How does a nanobody cover exposed hydrophobic side chains when charged groups and loop backbone lie right beside them? That was the problem at this site on a glyoxalase from Hyphomonadaceae, where phenylalanines and methionines sat among lysines, arginines and a glutamate. The structures here were all computed, and "better" and "worse" reflect predictions about the interface rather than measured affinities.

Target sequence: MIGYQMVGTNDVHKAVEFYNQLMPVLGAKPAMKFGEHGQGYAFASGQLFAVNTPGNKEPATIGNGQMTAFKVDSPEIVAAAHAKALELGGTCEGEPGPRGEFGDFSYFRDLDGNKLAVFYMKG

Starting nanobody: EVQLVESGGGLVQPGRSLTLSCAASGFTIIGYYVGWYRQAPGKQRELVAAILLSDPTYADSVKGRFTISRDNAKNSIYLQMNSLRPEDTALYYCAAMRLDNGEIYWGQGTQVTVSS

Modelled complex:
């Protein structure tokens, strides 16, 4: 089990504005503030997601091929999260909807270009 | 080139068992949500079983009779089919969905025919 996931940002204020509005759609709540460096969000299951500036104080970069995927309880949440991310200035990487009968998936990037997915699996 | 190649199909009597295999090449199945679909003549293709990690999903019509598994080291996906019925007759397809974009690769299919 992944205990916490962190992504980098070069604009903490914009990133926190983005995630404060997105994370409740995914069922997470603001849980910890890292001063001027970032914000954490907690799921009821105990896992954390965080966005912050890098600890080495160099600019945040995107790790090519990295993606954070959030499992949710319905296709409606998959669509709502994607719509919210785009409303907030994120970029579409895959429209919400079924992928065969594997489940519902949506893909997008945050304001720093970090790739995210939201999915619902049948069963 | 990405390929999925199914094998293990055939003609069997009702009540018997078959094991289907799907060998993947050109990619590793680790980053994929994998499954088996089937298409009977004149019908739409339907999901039979799917597995990402350890939580398989099954169509209601096959629960308790079919078992999906994957062997990441052999880059292969399996379907154990027990207690076969005539209504299981179909062309069975292996499928793999890329987790990062939702694209699905399909095999060519292997025929399973269940008749007395």
């Amino acid at each position: 089990m992944i205990g916490y996931q962190m992504v980098g940002t070069n604009d903490v204020h914009k990133a926190v504005e983005f995630y404060n509005q997105l994370m409740p759609v995914l069922g997470a709540k603001p849980a910890m503030k890292f001063g001027e460096h970032g914000q954490g969000y907690a799921f009821a299951s105990g896992q954390l997601f965080a966005v912050n500036t890098p600890g080495n104080k160099e600019p945040a970069t995107i790790g090519n091929g990295q993606m954070t995927a959030f499992k949710v309880d319905s296709p409606e949440i998959v669509a709502a999260a994607h719509a919210k991310a785009l409303e907030l200035g994120g970029t579409c990487e895959g429209e919400p909807g079924p992928r065969g009968e594997f489940g519902d998936f949506s893909y997008f990037r945050d304001l720093d270009g970090n790739k995210l997915a939201v999915f619902y699996m049948k069963g | 080139e990405v390929q999925l190649v199914e094998s293990g199909g055939g003609l069997v009597q009702p009540g018997r068992s078959l094991t289907l295999s799907c060998a993947a090449s050109g990619f590793t199945i680790i980053g994929y949500y994998v499954g088996w679909y089937r298409q009977a003549p004149g019908k739409q293709r339907e999901l039979v079983a799917a597995i990402l990690l350890s939580d398989p999903t099954y169509a209601d019509s096959v629960k308790g009779r079919f078992t999906i598994s994957r062997d990441n080291a052999k880059n292969s996906i399996y379907l154990q089919m027990n207690s076969l019925r005539p209504e299981d007759t179909a062309l069975y397809y292996c499928a793999a969905m890329r987790l990062d974009n939702g694209e699905i690769y399909w095999g060519q299919g292997t025929q399973v025919t269940v008749s007395s």

Numbering runs sequentially along each chain, without an antibody scheme.

The first trial changed the binder's Tyr33 to Leu in CDR1 and Gly102 to Tyr in CDR3. Tyr33 had rested against target Phe102 and Met121, while the backbone of Gly102 hydrogen-bonded to target Tyr107. The pair ranked worse than the start. No reliable binding pose emerged, and either swap could have been responsible.

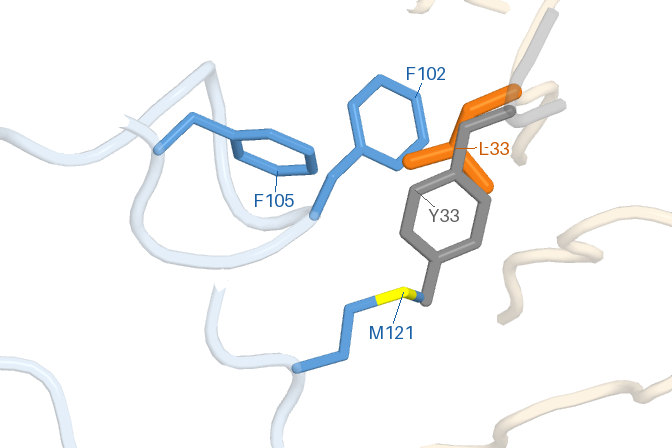
Binder Tyr33 to Leu near target Phe102, Phe105 and Met121, with the old side chain gray, the new one orange and target residues blue. Throughout, dashed lines are the polar contacts of just the one model drawn; the text follows the consensus of the predictions, so the two can differ.

Next, again from the start, came Ile104 to Tyr in CDR3, where the isoleucine had touched target Arg99 and Phe102. This ranked worse, and the nanobody could not be placed with confidence. A long aromatic side chain may have fitted poorly where a compact aliphatic one had sat.

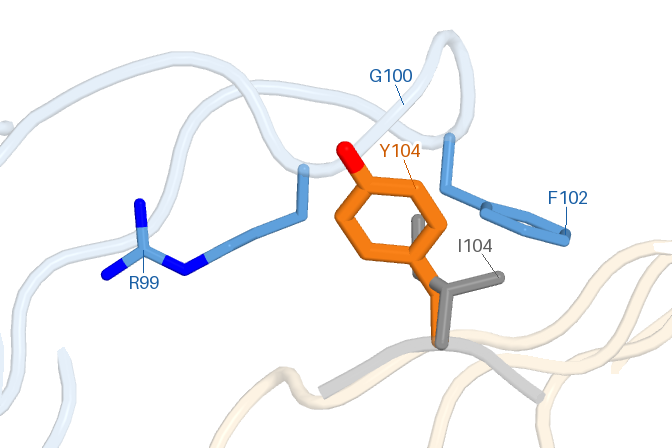
Binder Ile104 to Tyr beside target Arg99, Gly100 and Phe102.

The third trial combined Asn101 to Asp with Gly102 to Thr in CDR3. Asn101 had only grazed target Arg99 and Tyr107, and Gly102 made the backbone bond to Tyr107. The result was a worse ranking and an uncertain pose. Glycine allows backbone angles that threonine resists, which might have mattered, but the added charge was not tested separately.

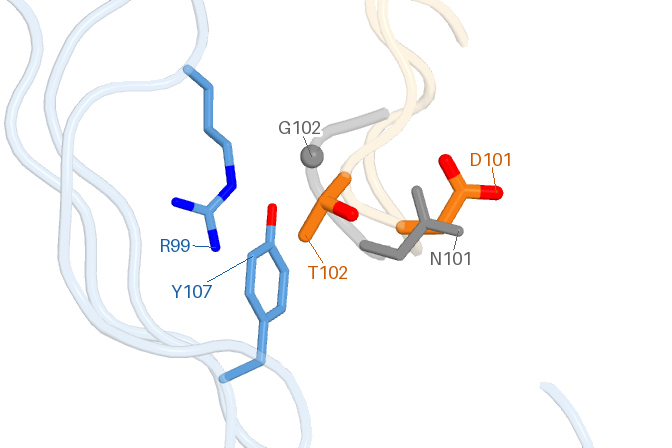
Binder Gly102 to Thr and Asn101 to Asp, with target Arg99 and Tyr107.

The binder's Asn101 to Ile was then paired with Ile104 to Glu, altering both that glancing contact and the packing against target Arg99 and Phe102. It ranked worse, so the start remained the best design so far. There was no dependable pose to inspect. Glutamate could in principle pair with arginine, but a charge against the phenylalanine ring may have cost more than it returned.

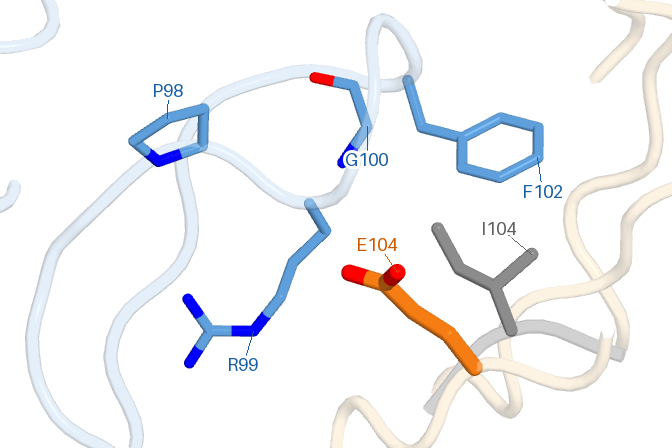
Binder Ile104 to Glu near target Pro98, Arg99, Gly100 and Phe102.

Trial five changed Asp100 to Tyr in CDR3. The aspartate had engaged target Lys115 through a backbone hydrogen bond. This design ranked far better and became the best design so far. Tyr100 kept the bond and added packing against target Gly65, Met67 and Lys115. Its broad ring probably covered surface that aspartate had left open, since methionine, glycine backbone and the hydrocarbon stem of lysine all make good neighbors for an aromatic face.

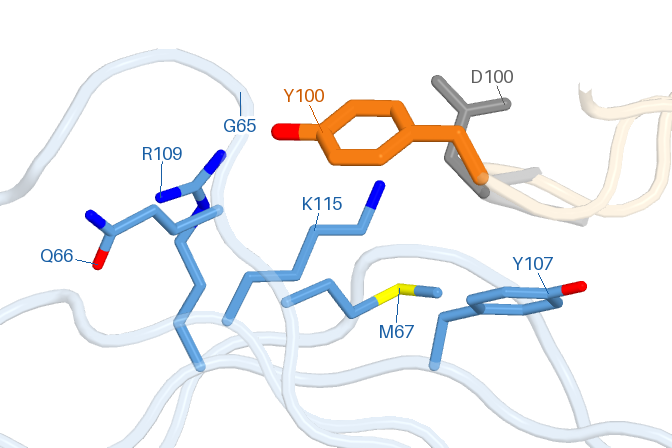
Binder Asp100 to Tyr among target Gly65, Met67, Tyr107 and Lys115.

With Tyr100 carried forward, the binder received Tyr33 to Lys and Ile104 to Pro. Both old residues had touched target Phe102, with Tyr33 also reaching Met121 and Ile104 reaching Arg99. The combination ranked far worse and gave no trustworthy pose. A charge on a hydrophobic patch and a proline constraining CDR3 were both plausible causes.

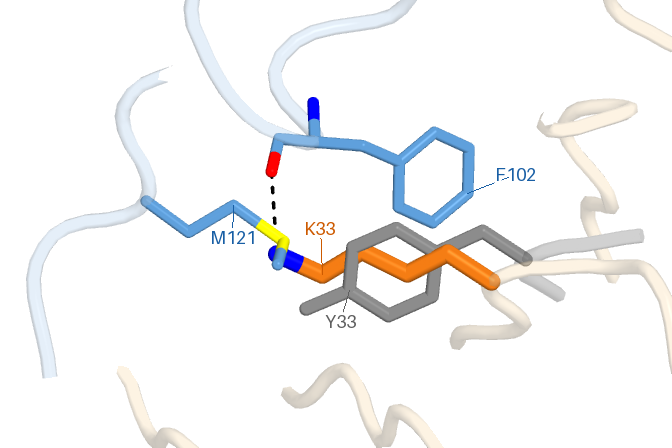
Binder Tyr33 to Lys beside target Phe102 and Met121.

The seventh trial made two CDR3 swaps, Ala95 to Glu and Asn101 to Tyr. Ala95 had sat against target Phe102, and Asn101 now brushed target Arg99, Tyr107 and Lys115. Against the best design so far, this ranked far worse. Glu95 still touched Phe102 and Tyr101 skimmed Tyr107 and Lys115, but the backbone bond from binder Leu47 to target Glu101 disappeared. A larger, charged residue at 95 may have disturbed that target loop, though the swap was not isolated.

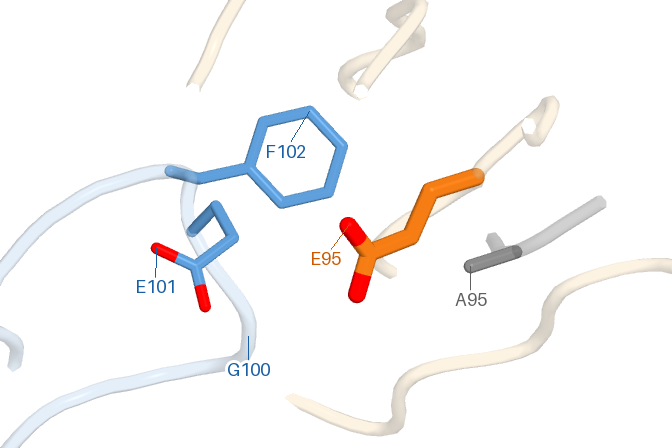
Binder Ala95 to Glu next to target Gly100, Glu101 and Phe102.

Tyr100 to Gly removed the binder ring that lay on target Gly65, Met67 and Lys115. The ranking was far worse. The backbone bond to Lys115 survived while the packing vanished, suggesting that the side chain had supplied the advantage.

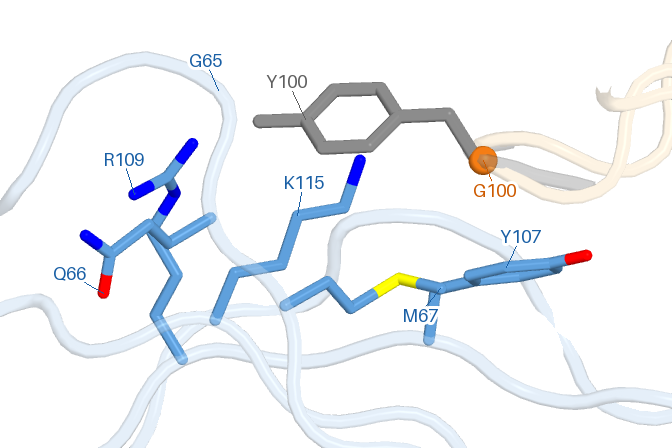
Binder Tyr100 to Gly, with target Gly65, Met67 and Lys115.

Tyr100 to Thr put a small, branched, polar residue in place of the same ring. It ranked worse, and Tyr100 stayed. Like glycine, threonine retained only the backbone bond to target Lys115, presumably being too short to cover the patch. The contacts did not explain its milder setback.

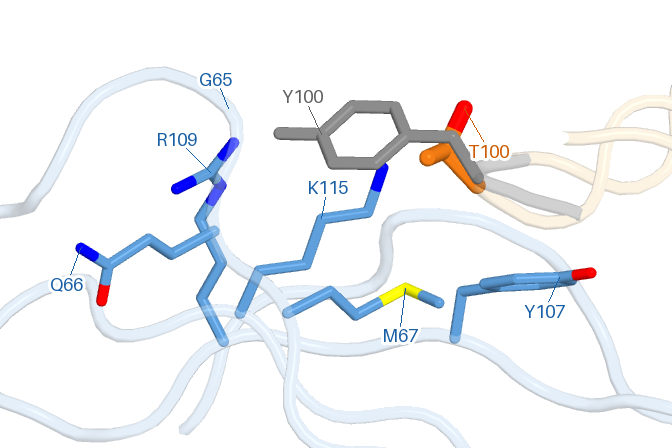
Binder Tyr100 to Thr facing target Gly65, Met67 and Lys115.

Trial ten changed Thr57 to Arg in CDR2, where threonine had made no consistent contact with the target. The swap ranked better and was kept alongside Tyr100. Arg57 hydrogen-bonded to the backbone of target Glu101, probably because its long side chain could carry a donor across a gap that threonine could not span.

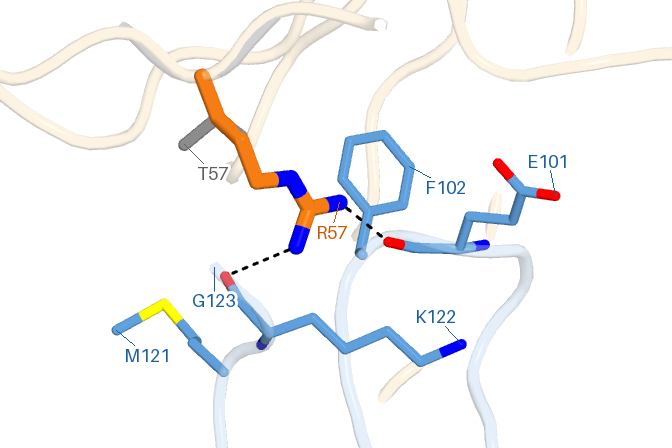
Binder Thr57 to Arg near target Glu101, Phe102, Met121 and Lys122.

On that design, Met97 to Leu altered a CDR3 residue nestled against target Arg99, Phe102 and Phe105. The ranking was essentially unchanged, and Met97 was retained. Leucine touched the same residues, so hydrophobic bulk of about this size seemed to matter more than the sulfur.

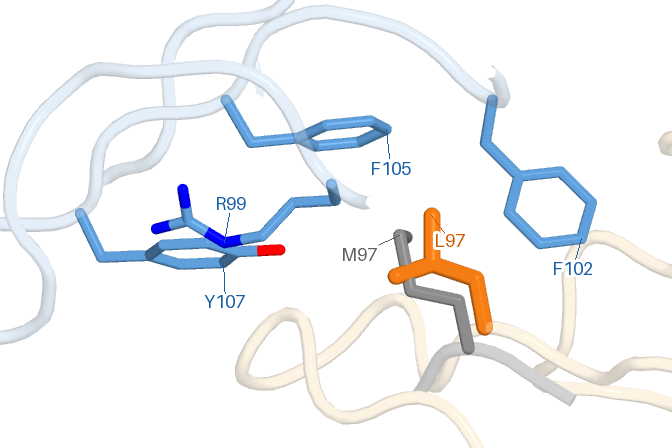
Binder Met97 to Leu among target Arg99, Phe102, Phe105 and Tyr107.

The twelfth trial joined Tyr100 to Leu with Gly102 to Pro in the binder. The former had covered target Gly65, Met67 and Lys115, and the latter had bonded to target Tyr107. Together they ranked far worse, leaving the pose unresolved. Proline lacks a backbone NH and restricts loop shape, which may have compounded the loss of the ring.

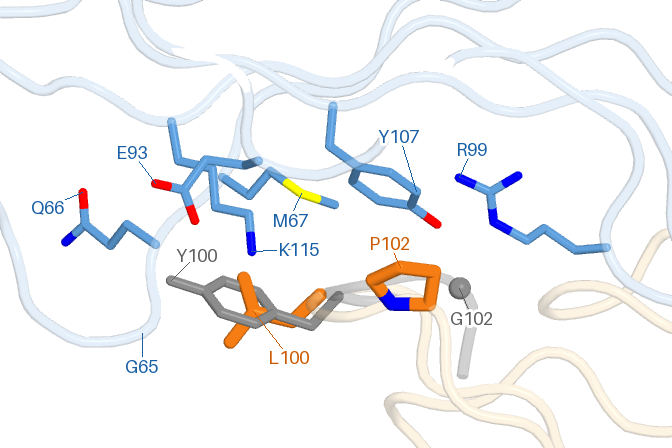
Binder Tyr100 to Leu and Gly102 to Pro, with target Met67, Arg99, Tyr107 and Lys115.

Next the binder took Arg57 to Tyr and Asn101 to Tyr. Arg57 had bonded to the backbone of target Glu101, while Asn101 lay at the fringe of target Arg99, Tyr107 and Lys115. This variant ranked worse. Tyr57 leaned on target Lys122 instead of making the bond, and Tyr101 made only faint contact with Tyr107 and Lys115. The lost bond was a reasonable suspect, although Tyr101 could also have contributed.

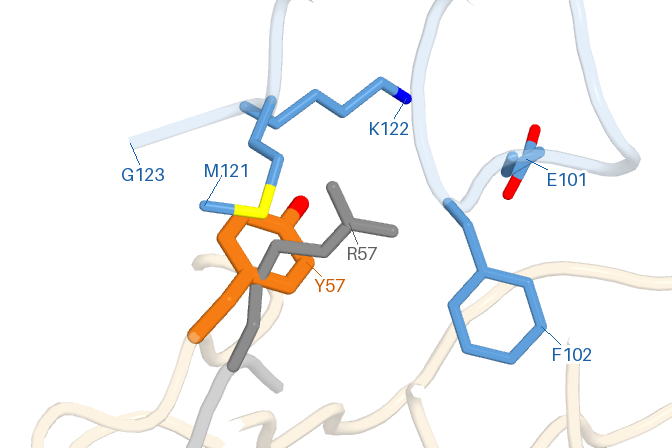
Binder Arg57 to Tyr near target Glu101, Met121 and Lys122.

Tyr100 to Ile exchanged the binder's ring on target Gly65, Met67 and Lys115 for a branched hydrocarbon. It ranked far worse. Isoleucine kept the backbone bond and still packed against Met67 and Lys115, but missed Gly65. Hydrophobicity alone apparently could not replace tyrosine's reach and flat shape. Why isoleucine fell further than threonine was not evident from the contacts.

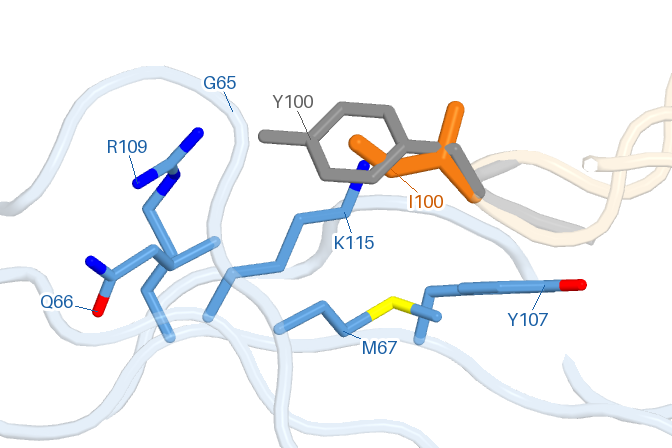
Binder Tyr100 to Ile beside target Gly65, Met67 and Lys115.

Trial fifteen combined Tyr33 to Met in CDR1 with Leu53 to Gly in CDR2. Tyr33 had lain against target Phe102 and Met121, whereas Leu53 had no lasting target contact. The pair ranked better and became the best design so far. Met33 kept the same partners, and Gly53 still had none. Elsewhere, binder Tyr37 gained a hydrogen bond to the backbone of target Phe102, and binder Leu52 gained packing against target Phe119. A pliable methionine, a freer CDR2 or both may have let the surfaces settle together.

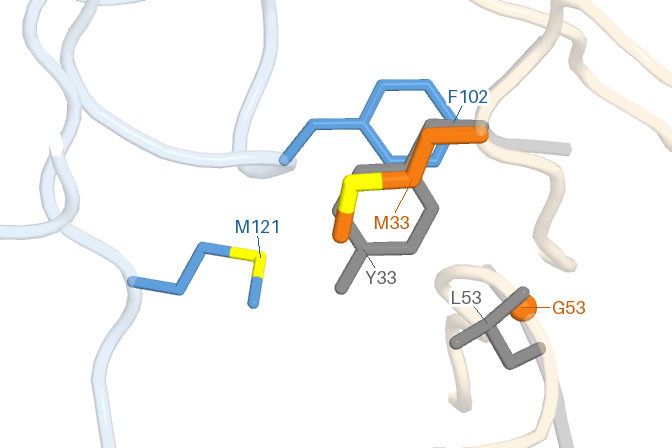
Binder Tyr33 to Met and Leu53 to Gly, with target Phe102 and Met121.

From there, Met97 to Asp replaced the binder side chain touching target Arg99, Phe102 and Phe105. The design ranked far worse, with no convincing pose. Since leucine had been tolerated, the likely trouble was a short, charged group between aromatic rings, even with an arginine nearby.

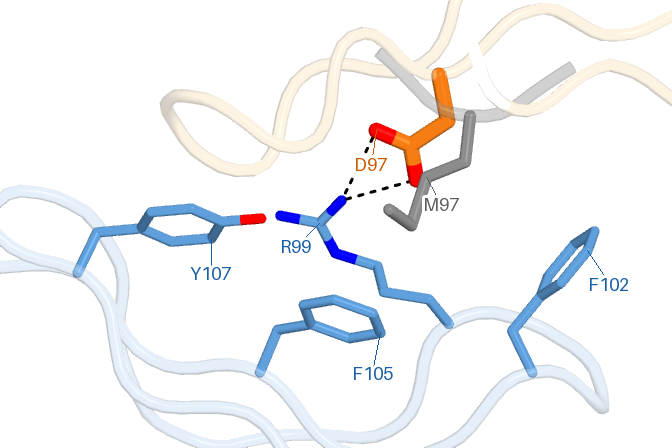
Binder Met97 to Asp among target Arg99, Phe102, Phe105 and Tyr107.

The best design overall came from trial fifteen and carried Tyr33 to Met, Leu53 to Gly, Thr57 to Arg and Asp100 to Tyr. It ranked far better than the start, and its interface was predicted with confidence.

Final nanobody: EVQLVESGGGLVQPGRSLTLSCAASGFTIIGYMVGWYRQAPGKQRELVAAILGSDPRYADSVKGRFTISRDNAKNSIYLQMNSLRPEDTALYYCAAMRLYNGEIYWGQGTQVTVSS

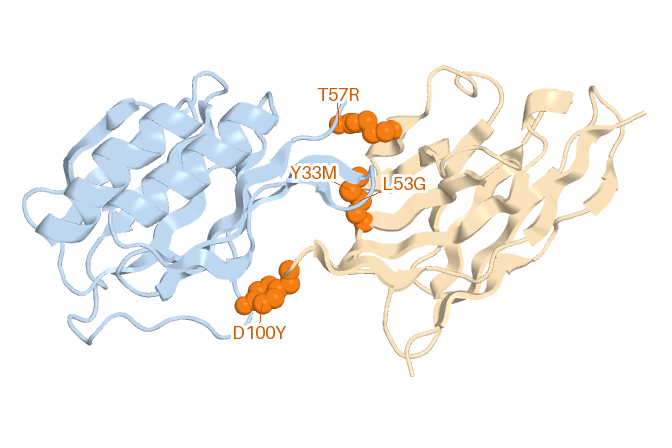
The final complex, with the target pale blue, the binder pale orange and side chains differing from the start as orange spheres.

The predictions favored a largely nonpolar cradle around target Phe102, built from binder Met33, Tyr37, Ala50, Ala95, Met97 and Ile104, with Leu52 covering target Phe119 and Met121. Position 97 accepted methionine or leucine, and 104 preferred isoleucine to tyrosine. At binder position 100, tyrosine across target Gly65, Met67 and Lys115 outranked every alternative tried. Met33 and Gly53 were supported only as a pair.

The favored hydrogen bonds involved backbone: framework Tyr37 and Leu47 held the target loop around Glu101, while binder Leu99 and Gly102 met target Tyr107. Arginine suited binder position 57, though its partner was less certain. In the final model it bonded to the backbone of target Lys122 and lay near the like charge of target Lys71.

The predictions argued against aspartate at binder position 97 and small or aliphatic residues at 100. On the weaker evidence of paired swaps, they also discouraged charges at 33, 95 and 104, proline at 104, and replacing the binder's Gly102.